Side-chain replacements in a minibinder against a TNase-like domain-containing protein

A tryptophan on a β-strand is the most distinctive residue of this site on the target, a TNase-like domain-containing protein. Its neighbouring strands and loops mix charged and nonpolar side chains. The binder is a helical miniprotein of 76 residues.

Target sequence, possibly one domain of the full protein: MTNMKTATVVQVIDGKSFRLRTDAILVIDGLNIPERGTEGAKKAQEKLEELVLKKKISYETTTWDALGRTNAKIYLDELDIKEAMEAFLRTL

Starting binder: SREEERRLVRRARRLLRAARLAARFKAFLSSREREELLRIFNRELRSIGGQREYVDKNPELKRLVEEIGKALEELA

The predicted pose of the binder on its target:
Amino acid sequence: MTNMKTATVVQVIDGKSFRLRTDAILVIDGLNIPERGTEGAKKAQEKLEELVLKKKISYETTTWDALGRTNAKIYLDELDIKEAMEAFLRTL
Amino acid sequence: SREEERRLVRRARRLLRAARLAARFKAFLSSREREELLRIFNRELRSIGGQREYVDKNPELKRLVEEIGKALEELA
């Protein structure tokens, strides 16, 4: 049985990471975004904000790194957020 | 310095004890209490982990940060 959790997103940090109301930082597992400082990176962050900011998301942790960030699979209702981001990034 | 490094290890050990205790007694916490504890613990963990010059070079500190993260995952 998967250990699916829910939490509210309070801040998007960049195109693949965000902060929860618990102050935890989640990273969308396996998502690659354009280099920091590019227009593509800015658009990626803006798109993620559109999708999840101030929303209650579902997540399942996949790995935890030693520096306190949690890689996770992220869903909003039935929408897989990694897939939505990848589709968007292909239009750039 | 070695003194700063020892202080960080002590902070990490205290945080680990607190996080494990909260996780152990999770069933007795309201959702609001749990959320507030997680906010406090995550903030402190990030403060400790952000001391990269020490965390990257000190295996005990790195191990403590990992264990705190596991405890917070249990609490969440």
């Amino acid at each position: 049985m998967t250990n699916m959790k829910t939490a509210t997103v309070v801040q998007v940090i960049d195109g693949k990471s965000f902060r929860l109301r618990t102050d935890a930082i989640l990273v969308i597992d396996g998502l690659n975004i354009p280099e920091r400082g590019t227009e593509g990176a800015k658009k990626a962050q803006e798109k993620l904000e559109e999708l999840v900011l101030k929303k209650k998301i579902s997540y399942e942790t996949t790995t935890w790194d030693a520096l306190g960030r949690t890689n996770a699979k992220i869903y909003l209702d039935e929408l897989d957020i990694k897939e939505a981001m990848e589709a968007f990034l292909r239009t750039l | 310095s070695r003194e700063e490094e020892r202080r960080l290890v002590r902070r990490a050990r205290r945080l680990l004890r607190a996080a494990r205790l909260a996780a152990r007694f999770k069933a007795f916490l309201s959702s609001r209490e749990r959320e507030e504890l997680l906010r406090i613990f995550n903030r402190e963990l990030r403060s400790i982990g952000g001391q990269r010059e020490y965390v990257d070079k000190n295996p005990e500190l790195k191990r403590l940060v990992e264990e705190i993260g596991k405890a917070l995952e249990e609490l969440a």

All structures and binding effects described here are predicted by computation, not measured. Each trial makes one replacement in the incumbent, the best design so far, and is judged against it.

Trial 1 makes E66K in the binder's helix 4, where the glutamate has no lasting contact with the target. Predicted binding is about the same, and the incumbent stays. The lysine only grazes target W64, which may be why reversing the charge matters so little.

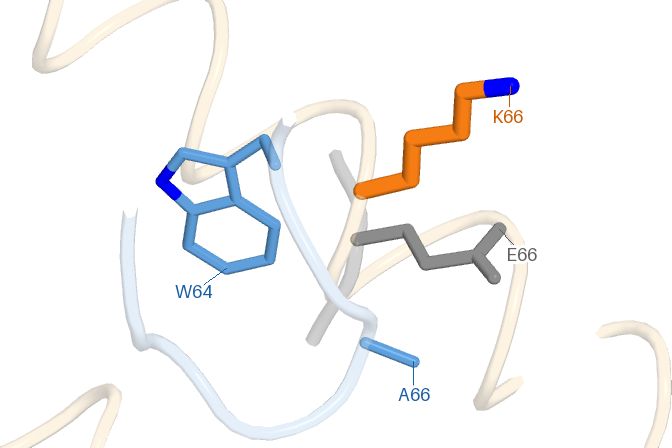
E66K beside target W64 and A66, with the old side chain gray, the new one orange and the target's residues blue. In every panel, a dashed line is a polar contact in that particular model; the text counts only contacts that most of the models share.

Trial 2 makes R46K in helix 2. The arginine forms a salt bridge with target D23, hydrogen-bonds to its backbone, rests on target I25 and lies near the like-charged target R19. The variant is predicted to bind worse and is dropped. It cannot be placed reliably on the target, so its contacts are unknown, but positive charge alone seems not to substitute for arginine.

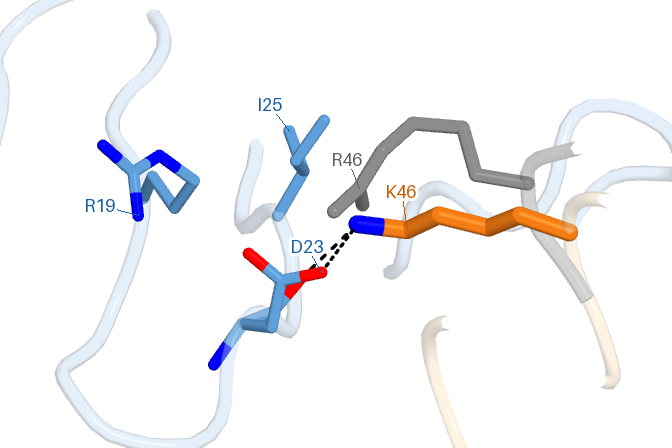
R46K with target R19, D23 and I25.

Trial 3 tries R46W, exchanging the same arginine over target D23 and I25 for an aromatic ring. This too is predicted to bind worse, so R46 remains. The tryptophan lies against target I25, L67 and R69, and that wider packing apparently fails to repay the lost polar bonds to D23.

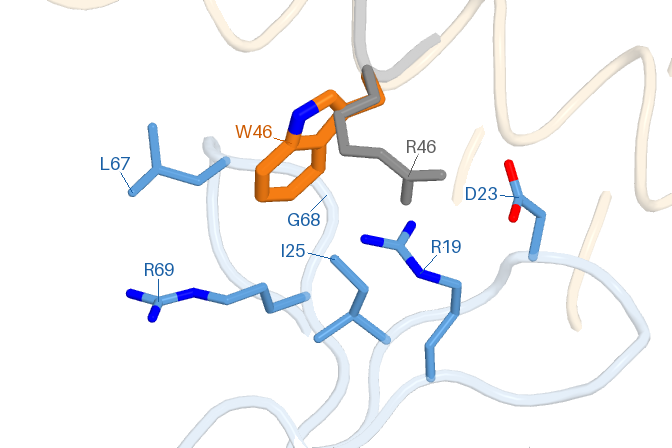
R46W among target R19, D23, I25, L67 and R69.

Trial 4, E35V, replaces a helix 2 glutamate that leans on target R21 and pairs with its charge. Predicted binding hardly moves, and the replacement is not kept. The valine meets target T22 instead, while binder K70 reaches target W64. Either the salt bridge contributes little or the new contacts offset its loss.

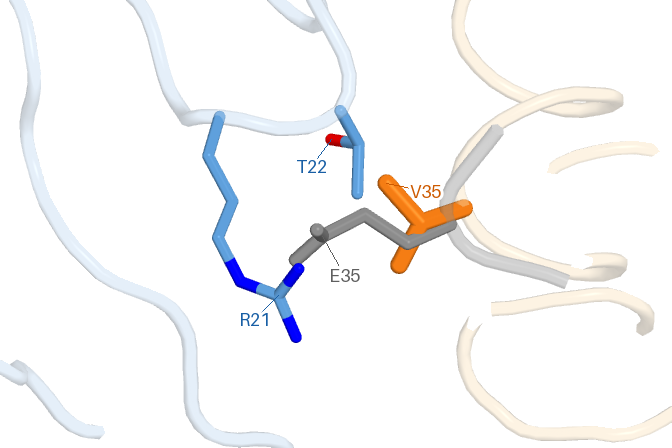
E35V next to target R21 and T22.

Trial 5 makes N42Q in helix 2, where the asparagine hydrogen-bonds to the backbone of target T22 and touches target D23 and A24. The prediction is far worse binding, and N42 stays. Glutamine carries the same amide one carbon farther out, but with no dependable pose for this variant, the contacts cannot explain the loss.

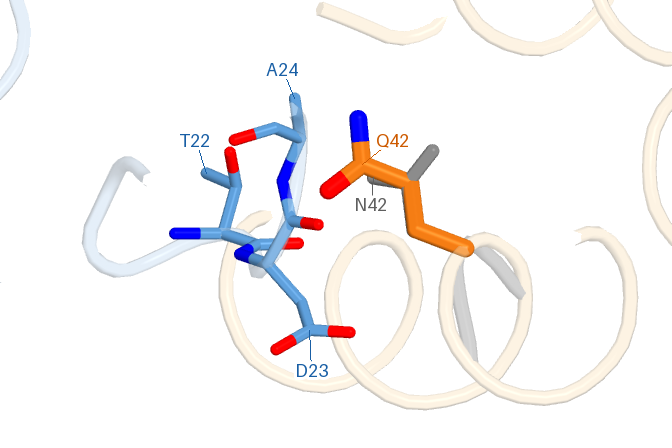
N42Q, laid onto the earlier design's pose, with target T22, D23 and A24.

Trial 6, E66A, trims the helix 4 glutamate that has no regular partner on the target. The variant is predicted to bind about as well as the incumbent, which stands. The alanine finds no partner either, so this position appears to matter little in the starting design.

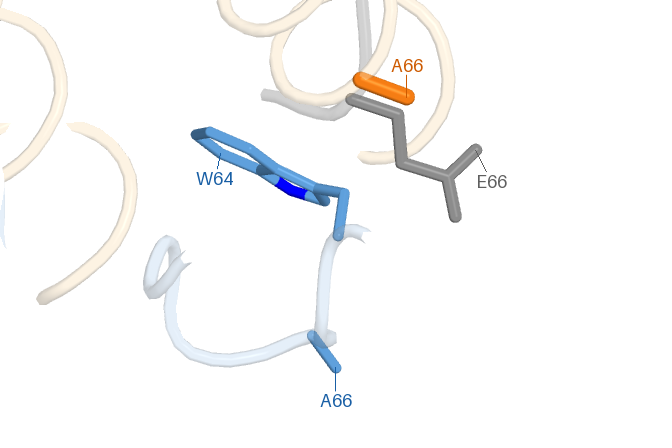
Binder E66A near target W64 and A66.

Trial 7 makes E73D in helix 4. The glutamate holds target K5 through a salt bridge and a backbone hydrogen bond, and both touches and hydrogen-bonds to target T61. The variant is predicted to bind better and becomes the incumbent. Aspartate keeps the salt bridge and the T61 contacts and adds packing against target W64. Elsewhere, binder L45 meets target G68, binder V65 meets target A66, and binder G69 gains a backbone hydrogen bond to W64. The shorter acid plausibly lets the helices settle closer while preserving the charge pair.

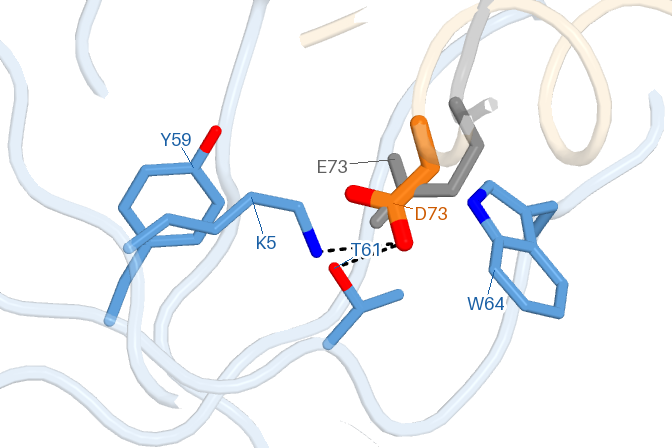
E73D with target K5, Y59, T61 and W64.

Trial 8 makes R46Q. In this incumbent the arginine still touches target I25 and engages both the charge and the backbone of target D23. Predicted binding is better, and Q46 is carried forward with D73. Glutamine gives up the salt bridge, keeps the backbone hydrogen bond and the I25 contact, and adds a hydrogen bond to target R19. An amide can both donate and accept hydrogen bonds, which may suit a spot between backbone and an arginine better than lysine or tryptophan does.

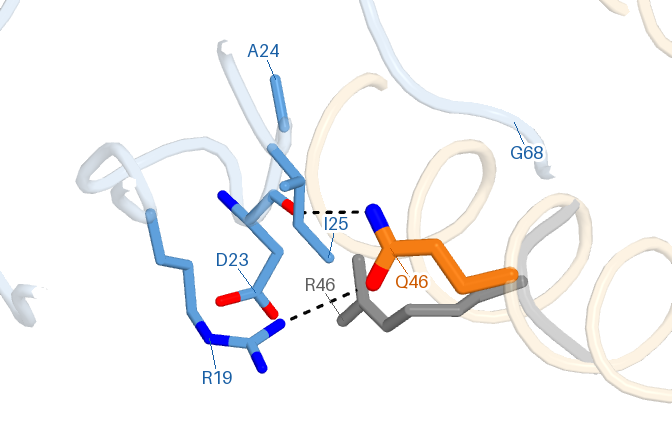
R46Q with target R19, D23, A24 and I25.

Trial 9, D73S, replaces the aspartate that pairs with target K5, hydrogen-bonds to target T61 and touches target W64. The serine variant is predicted to bind far worse and is discarded. It retains the T61 hydrogen bond and the W64 contact, pointing to the missing salt bridge as the likely cost. Binder K26 also now sits near the like charge of K5, and binder E66 loses a contact with target D65.

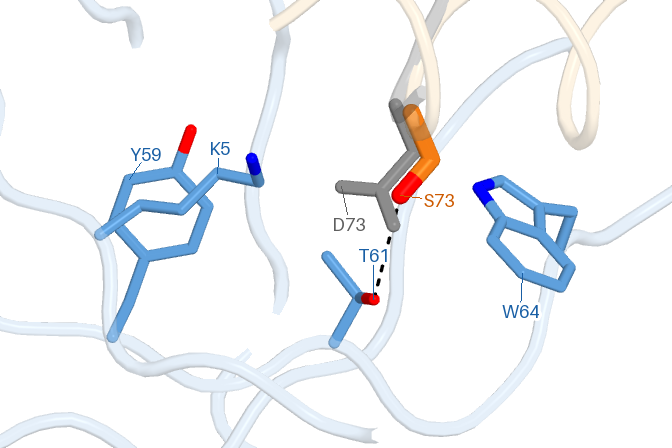
D73S with target K5, Y59, T61 and W64.

Trial 10 makes K70F in helix 4, where the lysine lies against target W64. Binding is predicted to be worse, and the lysine is retained. Phenylalanine also touches W64, but binder E66 parts from target D65. Pairing two aromatic rings seems to bring no automatic gain.

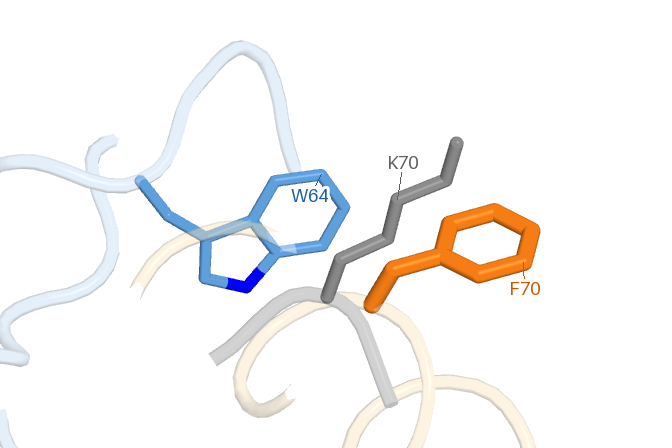
K70F beside target W64.

Trial 11 tries D73T, again replacing the acid that contacts target K5, T61 and W64. Far worse binding is predicted, leaving the incumbent in place. Threonine touches W64 and hydrogen-bonds to it, but engages neither K5 nor T61. Binder K26 again comes near K5, and binder Q46 loses its bond to target R19. As with serine, a hydroxyl appears unable to stand in for the charge.

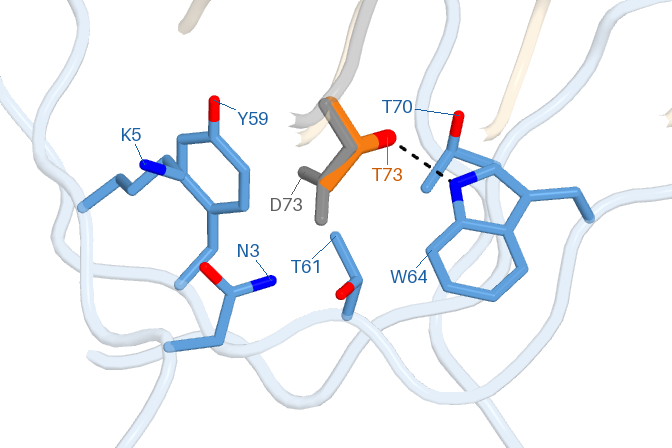
D73T among target K5, Y59, T61 and W64.

Trial 12, K70M, swaps the lysine resting on target W64 for an uncharged chain of similar length. It is predicted to bind worse and is set aside. Methionine still touches W64, so the contacts offer no explanation. Together with phenylalanine, it suggests that lysine's charge or polarity is useful here.

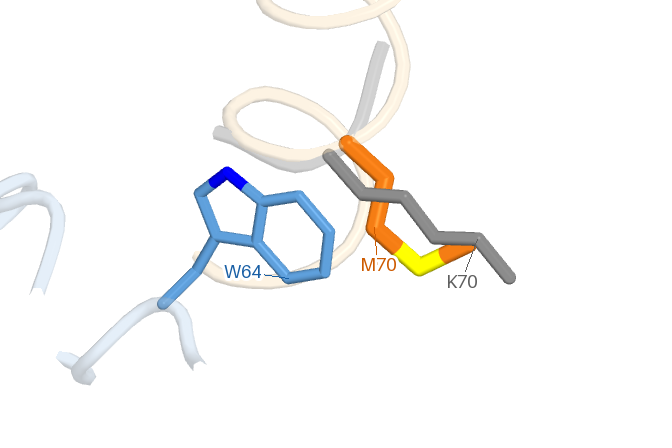
K70M beside target W64.

Trial 13 makes D73N, turning the acid that meets target K5, T61 and W64 into an amide of nearly the same shape. Predicted binding is far worse, so D73 stays. Asparagine touches W64 and has a backbone hydrogen bond with K5, but lacks the salt bridge and the T61 contacts. Binder K26 nears K5, while binder Q46, K62 and E66 lose contacts with target R19, A66 and D65, respectively. With size almost unchanged, the negative charge is very likely what matters.

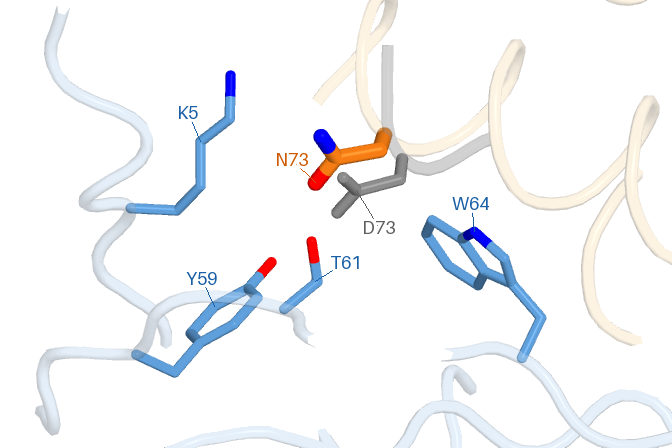
D73N with target K5, Y59, T61 and W64.

Trial 14 makes R43M in helix 2, where the arginine lies against target D23 and forms a salt bridge with it. The variant is predicted to bind worse and is not adopted. Methionine only brushes D23, probably because a nonpolar chain has little to offer a carboxylate.

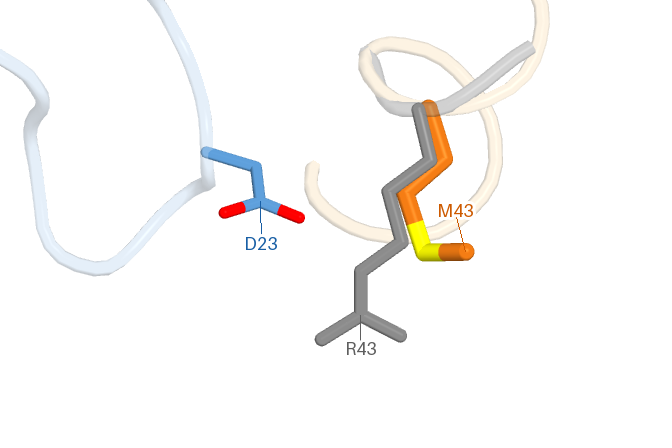
R43M next to target D23.

Trial 15, G49A, adds a methyl group to a helix 2 glycine in faint contact with target A66 and L67. The variant is predicted to bind far better, and A49 joins Q46 and D73 in the incumbent. The alanine sits against L67. Meanwhile, binder R39 and R43 stop packing against target D23, and binder Q46 loses its hydrogen bond to target R19. The methyl may fill a small hydrophobic gap, and alanine favors a helix more than glycine does. Either effect could outweigh those losses.

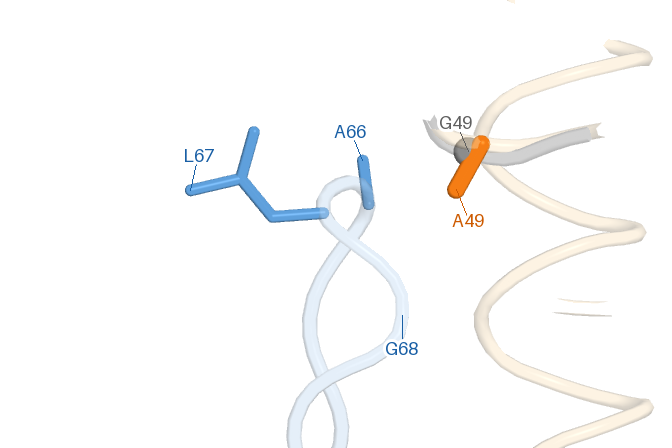
G49A with target A66, L67 and G68.

Trial 16 makes A76Y at the binder's C-terminus, where the alanine just skims target K5 and Y59. Worse binding is predicted, and the alanine is kept. Tyrosine reaches target K5 and T22 and hydrogen-bonds to T22. Binder D73 now presses on K5, but loses a backbone hydrogen bond to it and its packing against target T61. The large ring may win its contacts by disturbing a more valuable neighbour.

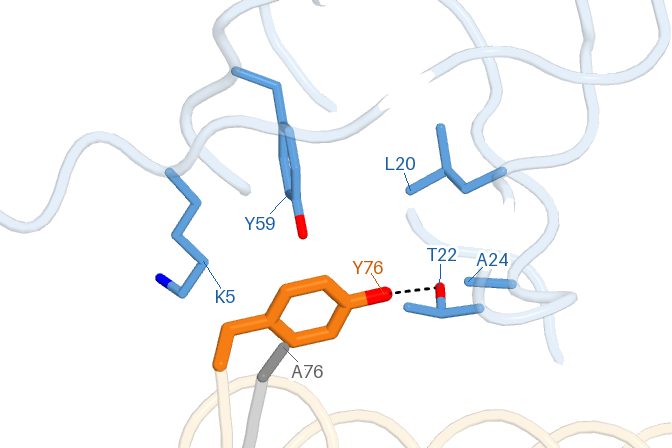
A76Y among target K5, T22, A24 and Y59.

Trial 17, V65A, shortens a helix 4 valine that touches target A66. The result is predicted to bind far worse, so V65 remains. Alanine still reaches A66, but binder R52 in helix 3 loses its hydrogen bond to that residue's backbone. Binder R39 and R43 regain their packing against target D23, and Q46 its bond to target R19. The valine's bulk may help seat the binder on the A66 loop, which seems worth more than these recovered contacts.

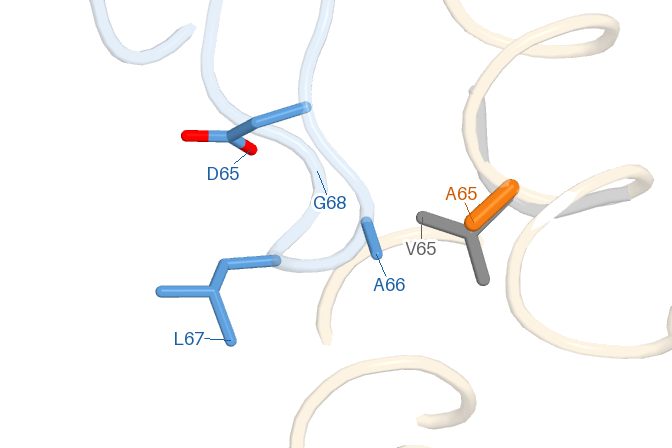
Binder V65A with target D65, A66, L67 and G68.

Trial 18 makes N42Y, replacing the asparagine that hydrogen-bonds to the backbone of target T22 and touches target D23 and A24. Predicted binding is essentially unchanged, and the incumbent holds. Tyrosine lies across all three residues without the hydrogen bond, so packing may compensate for it. Neither a strict need for that bond nor a simple size limit therefore accounts for the glutamine result.

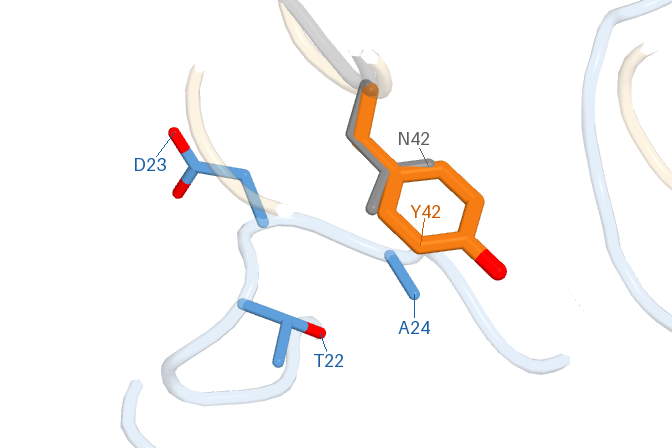
N42Y with target T22, D23 and A24.

The best design overall carries R46Q, G49A and E73D. It is predicted to bind far better than the start, and its interface is modelled with confidence.

Final binder: SREEERRLVRRARRLLRAARLAARFKAFLSSREREELLRIFNRELQSIAGQREYVDKNPELKRLVEEIGKALDELA

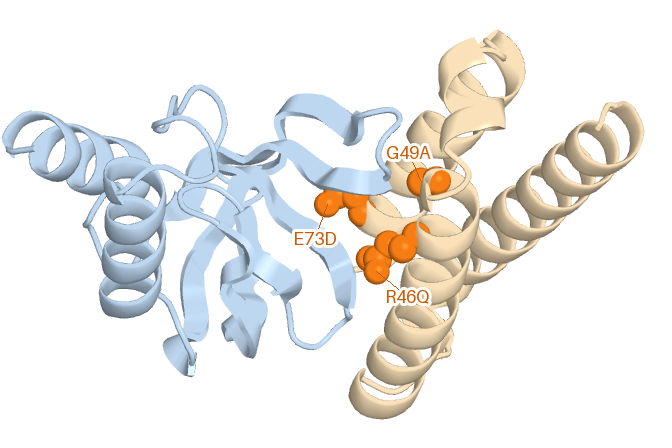
The whole final complex, with the target pale blue, the binder pale orange and the side chains that differ from the start as orange spheres.

Against this target, the predictions favor a short acid at binder position 73, paired with target K5 and touching T61 and W64. They also favor a close fit around the target's A66 and L67 loop, with alanine at binder position 49 and valine at 65, alongside binder L45, R52 and K62. Target W64 is met by the backbone of binder G69 and by K70, where lysine is preferred to either hydrophobic alternative tried.

Along target R21 to I25, the predictions favor arginine at binder position 43, asparagine or tyrosine at 42, and glutamine at 46, although Q46 is no longer a steady contact in the final complex. Binder positions 35 and 66 tolerate the replacements tried in the starting design. For predicted binding, the main things to avoid are a neutral residue at 73, alanine at 65 and glutamine at 42, followed by lysine or tryptophan at 46, methionine at 43, phenylalanine or methionine at 70, and tyrosine at 76.